Designing a minibinder for a bacterial methyltransferase domain-containing protein

Target, a methyltransferase domain-containing protein: MSNENKIQANEKAWGKLSKDHYETYRKRLLDPHTKLNPLVESELGDIKGKRVLHLQCNTGADSILLARKGAIVTGVDLVEDNIKYARLLAKEFKMTDLTFITSDVLKLIGKIEDKFDLVVTFDGVIGWLPDLKQWGKVIFHYLKPNGEFYLHDAHPTALIFDEEHMAEGNLIARYPYFGKDPDMDPYIGGYASEAKFAENYYWNHTMEDIIMGLIDNHLSITYIKEHEKCVVGMGGNLIDDQGLSYYKDFLGKIPMVLSLKAKNKGEI

Starting binder: EDEEDEEDEEEERFQRMMKMVSQYFDSYEVDGDKEGYQEFLDEFYTDREALRARGINAEIISRVFRALRRFFR

Predicted structure:
Amino acid sequence: MSNENKIQANEKAWGKLSKDHYETYRKRLLDPHTKLNPLVESELGDIKGKRVLHLQCNTGADSILLARKGAIVTGVDLVEDNIKYARLLAKEFKMTDLTFITSDVLKLIGKIEDKFDLVVTFDGVIGWLPDLKQWGKVIFHYLKPNGEFYLHDAHPTALIFDEEHMAEGNLIARYPYFGKDPDMDPYIGGYASEAKFAENYYWNHTMEDIIMGLIDNHLSITYIKEHEKCVVGMGGNLIDDQGLSYYKDFLGKIPMVLSLKAKNKGEI
Amino acid sequence: EDEEDEEDEEEERFQRMMKMVSQYFDSYEVDGDKEGYQEFLDEFYTDREALRARGINAEIISRVFRALRRFFR
Repeated sequence: MSNENKIQANEKAWGKLSKDHYETYRKRLLDPHTKLNPLVESELGDIKGKRVLHLQCNTGADSILLARKGAIVTGVDLVEDNIKYARLLAKEFKMTDLTFITSDVLKLIGKIEDKFDLVVTFDGVIGWLPDLKQWGKVIFHYLKPNGEFYLHDAHPTALIFDEEHMAEGNLIARYPYFGKDPDMDPYIGGYASEAKFAENYYWNHTMEDIIMGLIDNHLSITYIKEHEKCVVGMGGNLIDDQGLSYYKDFLGKIPMVLSLKAKNKGEI
Repeated sequence: EDEEDEEDEEEERFQRMMKMVSQYFDSYEVDGDKEGYQEFLDEFYTDREALRARGINAEIISRVFRALRRFFR
């Protein structure tokens, strides 16, 4: 079965969640003080006035939060209904510096004429992409000279362990680190939505896949941060005073999240 | 004989559990109910006997964890 057929299955599966995600995230956006993921907030720096490409933006809630920080944002998502709802959110919250495009990230080259100061992807999205070499090519294509890429996503190490056993204080390797075949699940949703019966496919990527996907496409890694805590929704069985989630038994022992920055050095 | 009825009951319990997860998440994300969400995490992740008493067996728990792997991301 081709990766394109698996991406089409994912498109349909995520499409079943679009309305629920829109409704939940709309409620959050009613509070004008709502912020991005606290770890992302601390790492993005000042984005006021920057042209930002937001890859895999879902229903656009985080794109709106980026625009509230003064960025000029273009959001991209695979799912047409997600983009429909993202445009509704932008209209409701009167965001004028915000544009949305329906596309597979891996097929994005040629669909946008602009280049960007910053390309971002965050909160657990690269595992929905089968090809990080092409991903890195797309990122490089859309970055201006001296433009920056920012990633915040699940750490590859954390993805190999069975979450049920982690909650019990045990590390049981269940998912392949080096496997290239995606994991299939018949259900999607349960985060800001009810679970839906829909086949979907998720790719575990190695650190090598992530890093070399960028380096082989002429991007220079300038920042790596590993976090043992994450936002609610990316794992954990305890929540700290700052709203970050973690596993009781694994503080100091495993990384949960990878943050990374890379630059287009602008070779002439 | 009763496999279809048993499967329907298990699917209904799974869907109710996922709805409850979604409701606790929504309450946390929208209303800031950190304490309520932490109580849910405590029960769901650490008190299997309480879940079993509510008719939530190991198969349902495993399905919920697998589902959460995709969307708590």

None of these binders has been made or tested; all structures and binding effects are predictions.

1. F25K/Q38R changes binder Phe25, which rests on target Tyr191 and Val232, and Gln38, which hydrogen-bonds to the target backbone at Asn237 and Ile239. Is this likely to hurt the interaction? Yes, predicted binding is worse, so the starting design stays. No reliable bound arrangement emerges, and either mutation could be responsible.

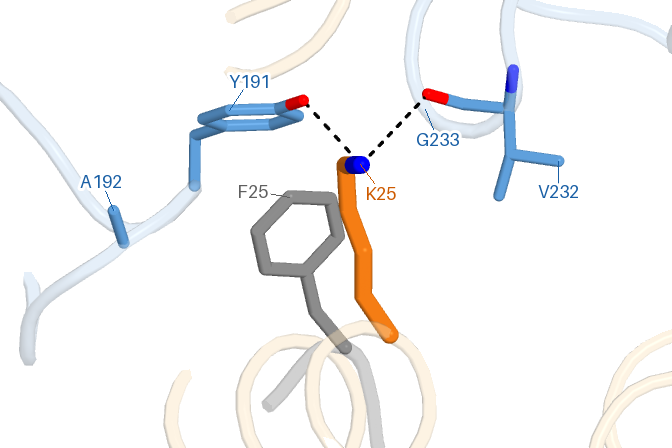
F25K near target Tyr191 and Val232, with the old side chain gray, the new one orange and target residues blue. Here and below, any dashes link polar atoms that lie close in one sampled model; the text counts only contacts that most of the models share.

2. In S22K/D26E/R70Q, Ser22 bonds to the backbone of target Ser193, Asp26 grazes target Thr24, and Arg70 pairs with target Asp183. Does the variant improve binding? Yes, it is a predicted improvement and becomes the running best. Lys22 lies along target Ala192 to Glu194, Glu26 reaches target Thr24 and Lys27, and Gln70 bonds to target Asn200 and nearby backbone. The longer side chains at 22 and 26 may bridge gaps that the short ones left open.

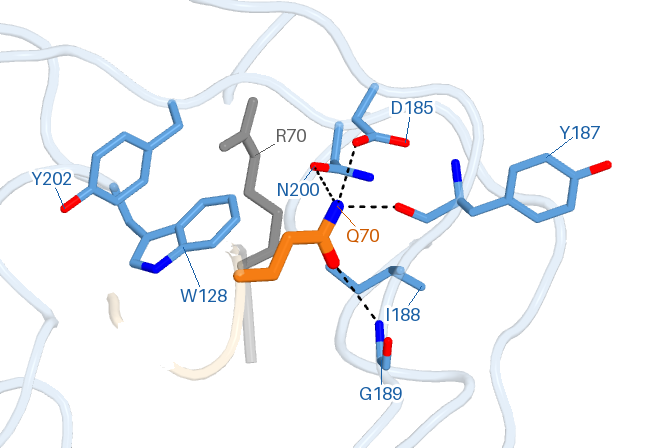
R70Q beside target Trp128, Tyr187, Gly189 and Asn200.

3. F25Y/E29L alters the ring against target Tyr191 and Val232, and a glutamate salt-bridged to target Arg28. Does the binder hold on any differently? Yes, it is predicted to hold on better, and both mutations are kept. Binder Tyr25 retains those two neighbors, while Leu29 settles against Arg28 and the target's own Tyr25. Nonpolar contact may be worth more here than the salt bridge.

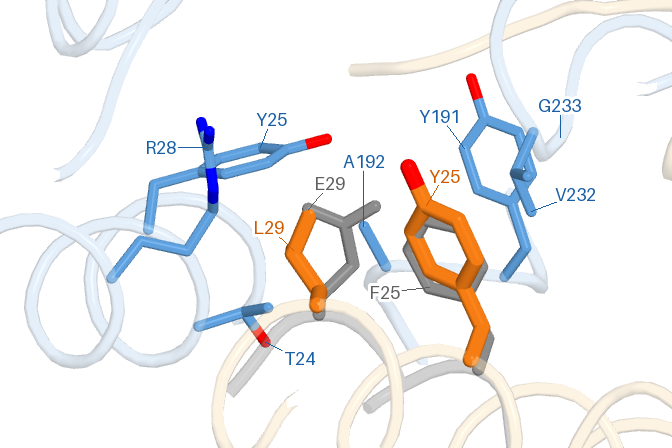
F25Y/E29L with target Tyr25, Arg28, Tyr191 and Val232.

4. E26R/Y37F/Q38P replaces Glu26, the partner of target Lys27; Tyr37, which sits on target Val232 and Ile239; and backbone-binding Gln38. Does this make the binder less effective? Yes, far less in the prediction, and the variant is dropped. It has no dependable placement on the target. Proline is a plausible culprit, since it lacks glutamine's amide side chain and disrupts helices.

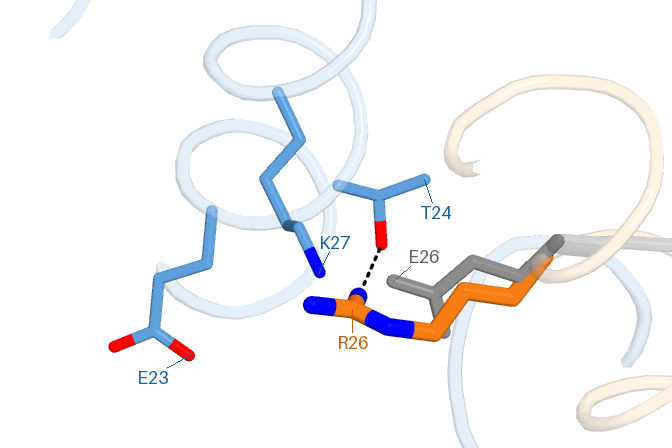
E26R near target Glu23, Thr24 and Lys27.

5. Y25E/E26R/F71E changes binder Tyr25, on target Tyr191 and Val232; Glu26, paired with target Lys27; and Phe71, against target Met234. Where does it stand relative to the running best? About level in predicted binding, so nothing is carried forward. The binder shifts, with Glu25 touching Val232, Glu71 meeting Tyr191, and Arg26 close to the like charge of target Arg28. The contacts don't explain this tolerance, but neither ring appears indispensable at this stage.

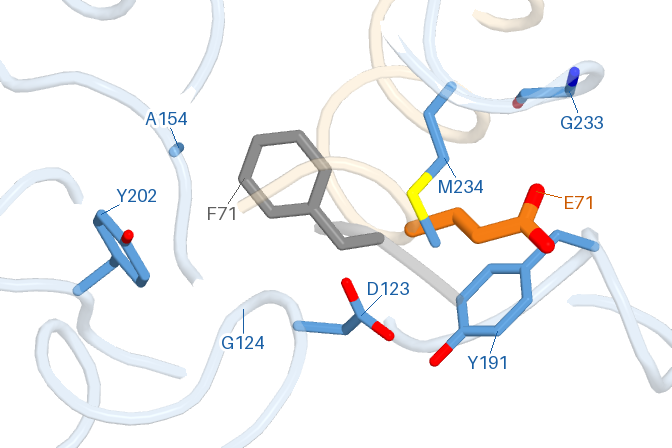
F71E among target Asp123, Tyr191 and Met234.

6. M18S/Q38Y/F65R involves Met18, on target Gly190 and Ala195; Gln38, with its backbone bonds; and Phe65, across target Glu163, Glu164 and Ala167. Is the interaction likely to suffer? Yes, predicted binding falls sharply, and the running best stands. No trustworthy complex is obtained. Arginine might seem suited to those glutamates, but any benefit may be swamped by lost nonpolar contact and the removal of Gln38.

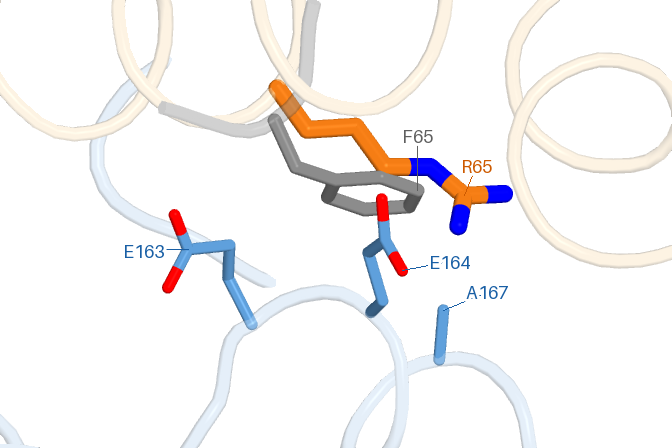
F65R next to target Glu163, Glu164 and Ala167.

7. F14L/M18I/V21Y reworks the first helix, where Phe14 touches target Tyr187 and Ala195, Met18 meets target Gly190 and Ala195, and Val21 brushes target Gly190 and Tyr191. Is this an improvement? No, it is a large predicted regression and is discarded. The binder's position is left uncertain. Shape may matter as much as hydrophobicity along this target loop, and a tyrosine could crowd it.

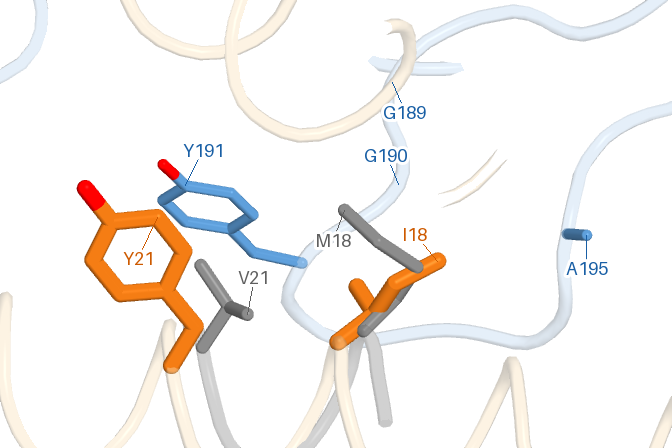
M18I/V21Y facing target Gly189, Gly190, Tyr191 and Ala195.

8. Q15F/Q70R replaces Gln15, only lightly touching target Tyr187 and Ala195, and Gln70, bonded to target Asn200 and the backbone of Tyr187 and Gly189. Does the binder's grip change? Yes, the modelled grip is better, giving a new running best. Phe15 covers target Tyr187, Ala195 and Lys196. Arg70 regains its salt bridge to target Asp183 and bonds to Asn200 beside Trp128 and Tyr202. Both residues have now appeared at 70 in improved designs, so round 2 may have gained through its other mutations.

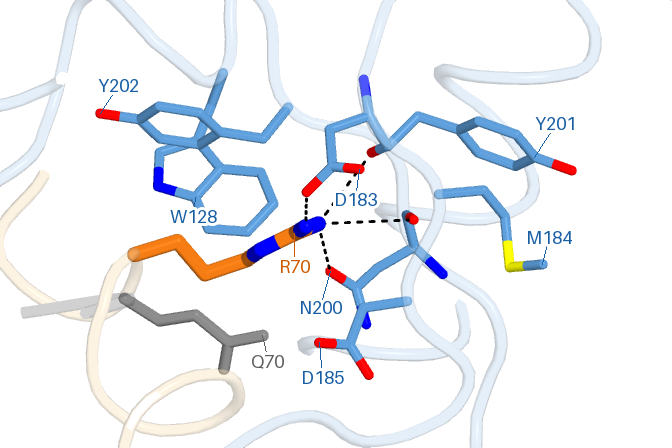
Q70R with target Trp128, Asp183, Asp185, Asn200 and Tyr202.

9. A67V/F72W enlarges Ala67, which skims target Asp185 and Gly189, and Phe72, which contacts target Asp123, Gly233 and Met234. Is the binder any less effective? No, it is predicted to be more effective, and both mutations stay. Val67 meets target Tyr187 and Ile188. Trp72 keeps Asp123 and Met234 and extends to target Gly124, His152 through Ala154, Val231 and Val257, suggesting a pocket that phenylalanine only partly filled.

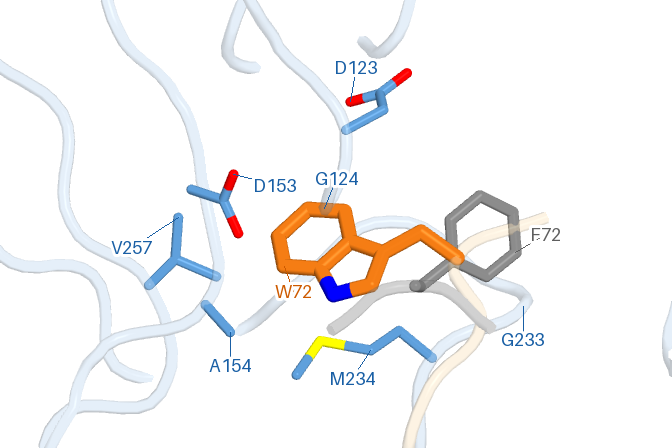
F72W among target Asp123, Gly124, Ala154, Met234 and Val257.

10. Y28L/Y37E/F71L removes three rings: Tyr28 on target Val232, Tyr37 on target Val232 and Ile239, and Phe71, now nestled among target Trp14, Leu17, Trp128, Ile188, Gly189 and Tyr191. How does it compare with the running best? Far behind in predicted binding, so it is set aside. Leu28 loses steady contact, Glu37 keeps only Ile239, and Leu71 only Trp14 and Gly189. Uncovering Val232 and loosening the fit around 71 could both contribute.

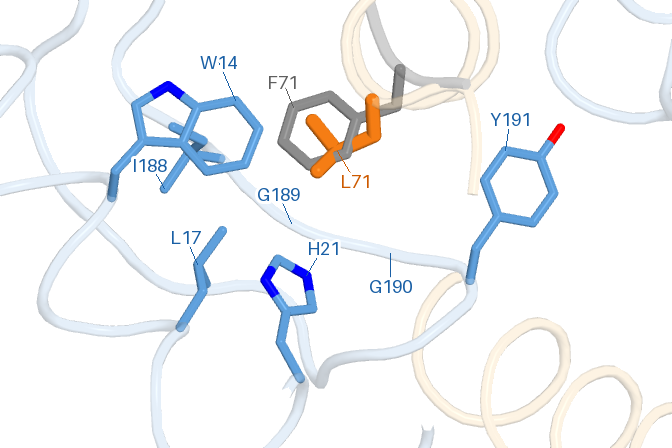
F71L near target Trp14, Leu17, Ile188 and Tyr191.

11. F14I/V30L changes Phe14, against target Tyr187 and Ala195, and Val30, against target Lys27. Is it likely to hurt? Yes, computed binding is worse, and neither mutation is adopted. Leu30 adds contact with target Arg28, but Ile14 no longer reaches Ala195, and binder Glu11 loses its hydrogen bond to Tyr187. Together with round 7, this hints that position 14 prefers a ring.

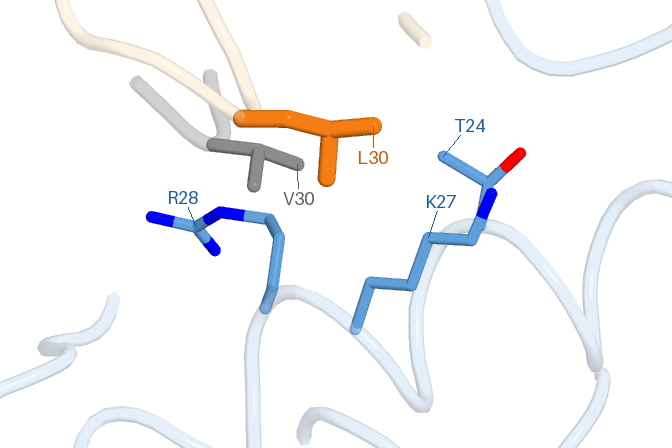
V30L beside target Thr24, Lys27 and Arg28.

12. Y25K/Q38R/F71L/W72R replaces binder Tyr25, spanning target Tyr191 and Val232; backbone-bonded Gln38; Phe71, by target Trp14 and Trp128; and pocket-filling Trp72. Does binding improve? No, the prediction is a major regression, and the running best is unchanged. Arg38 forms a salt bridge with target Asp241 and Arg72 with target Glu163, but Arg72 abandons most of the pocket, Lys25 loses Val232, and Leu71 loses Trp128. The new charge pairs apparently cannot repay so much lost packing.

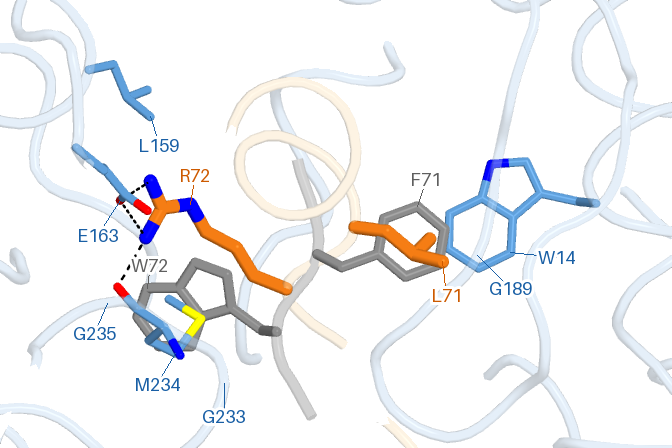
W72R/F71L with target Trp14, Glu163, Gly189 and Met234.

13. F15N/K22Q alters Phe15, on target Tyr187, Ala195 and Lys196, and Lys22, which stretches along target Tyr191 to Glu194 and meets Asp20. Does the hold change? Yes, the binder is predicted to lose some hold, so the variant is passed over. Asn15 only grazes Tyr187, and Gln22 keeps just Ser193 and Glu194. Both cover less surface, and glutamine also lacks lysine's attraction to this acidic neighborhood.

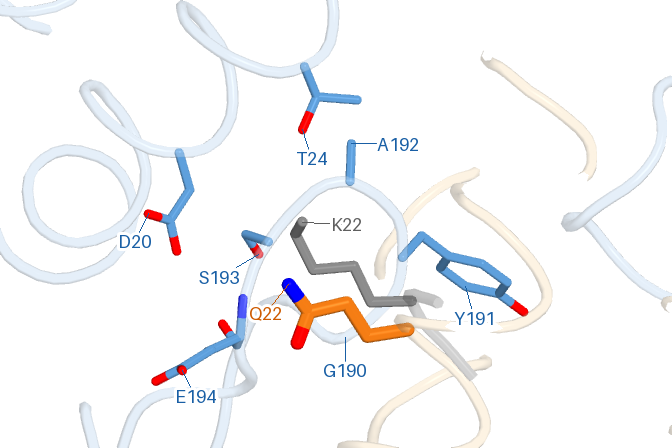
K22Q near target Asp20, Tyr191, Ser193 and Glu194.

14. In Y45L/T46V/L51Q/A58P, Tyr45 touches target Ala167, Gly236 and Asn237, while Thr46, Leu51 and Ala58 make no lasting target contact. Is the resulting binder less effective? No, it is predicted to be more effective and becomes the running best. Val46 takes over at Ala167, Leu45 and Gln51 have no steady partner, and Pro58 brushes target Glu164. These contacts don't account for the gain, which might come from how the binder's helices sit together.

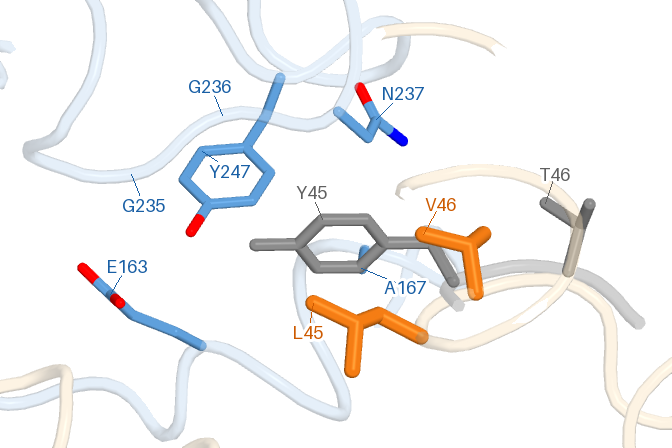
Y45L/T46V near target Ala167, Gly236 and Asn237.

15. V30T/L41Y/L68A/R70P changes Val30, on target Lys27; Leu41, just reaching target Gly236 and Ile239; Leu68, on target Gly190 and Tyr191; and Arg70, bound to target Asp183 and Asn200. Where does this variant stand? Far behind the running best in predicted binding, and it is not kept. The binder shifts, and Tyr41 gains a bond to the Gly236 backbone, but Thr30 and Ala68 make less contact and Pro70 loses all of arginine's partners. That loss, along with proline's strain on the helix, is a likely contributor.

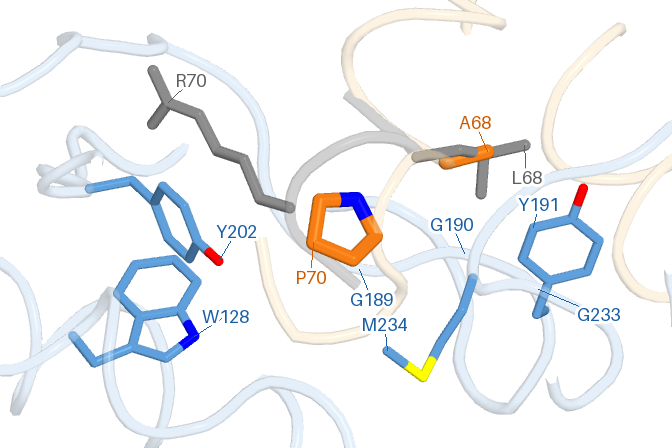
R70P/L68A with target Trp128, Gly190, Tyr191 and Tyr202.

The best design comes from round 14, and its predicted binding is far better than the starting design's: EDEEDEEDEEEERFFRMMKMVKQYYESYLVDGDKEGYQEFLDEFLVDREAQRARGINPEIISRVFRVLRRFWR

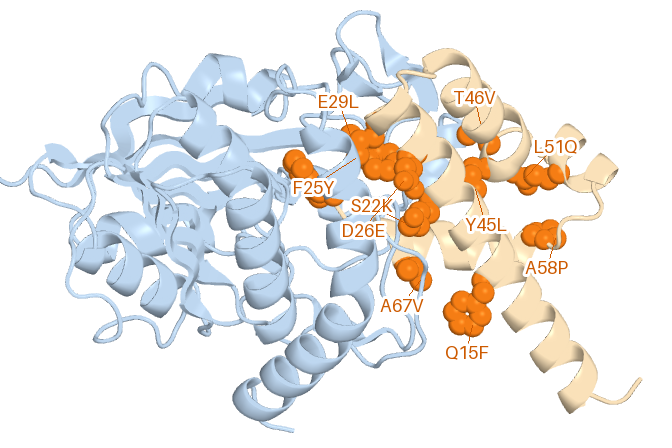
The whole final complex, with the target pale blue, the binder pale orange and side chains that differ from the start as orange spheres.

So what does this target want? Mutations always came in groups, so each position's role is an inference. At the binder's tail, the predictions favor tryptophan at 72 for the pocket around target Ala154 and Val257, with phenylalanine at 71 and valine at 67. Position 70 accepts a long hydrogen-bonding side chain, and arginine there also pairs with target Asp183.

Along the first helix, they favor phenylalanines at 14 and 15 against target Tyr187 and Ala195, methionine at 18, lysine at 22 and leucine at 29. Glutamate at 26 suits target Lys27, though arginine was tolerated in one combination. Binder tyrosines at 25, 28 and 37 cover target Val232, with 25 showing some flexibility. Gln38 bonds to the target backbone, and every variant that replaced it had worse predicted binding.

The predictions argue against prolines at 38 or 70, smaller side chains at 14 or 15, and giving up a well-filled pocket to gain a salt bridge.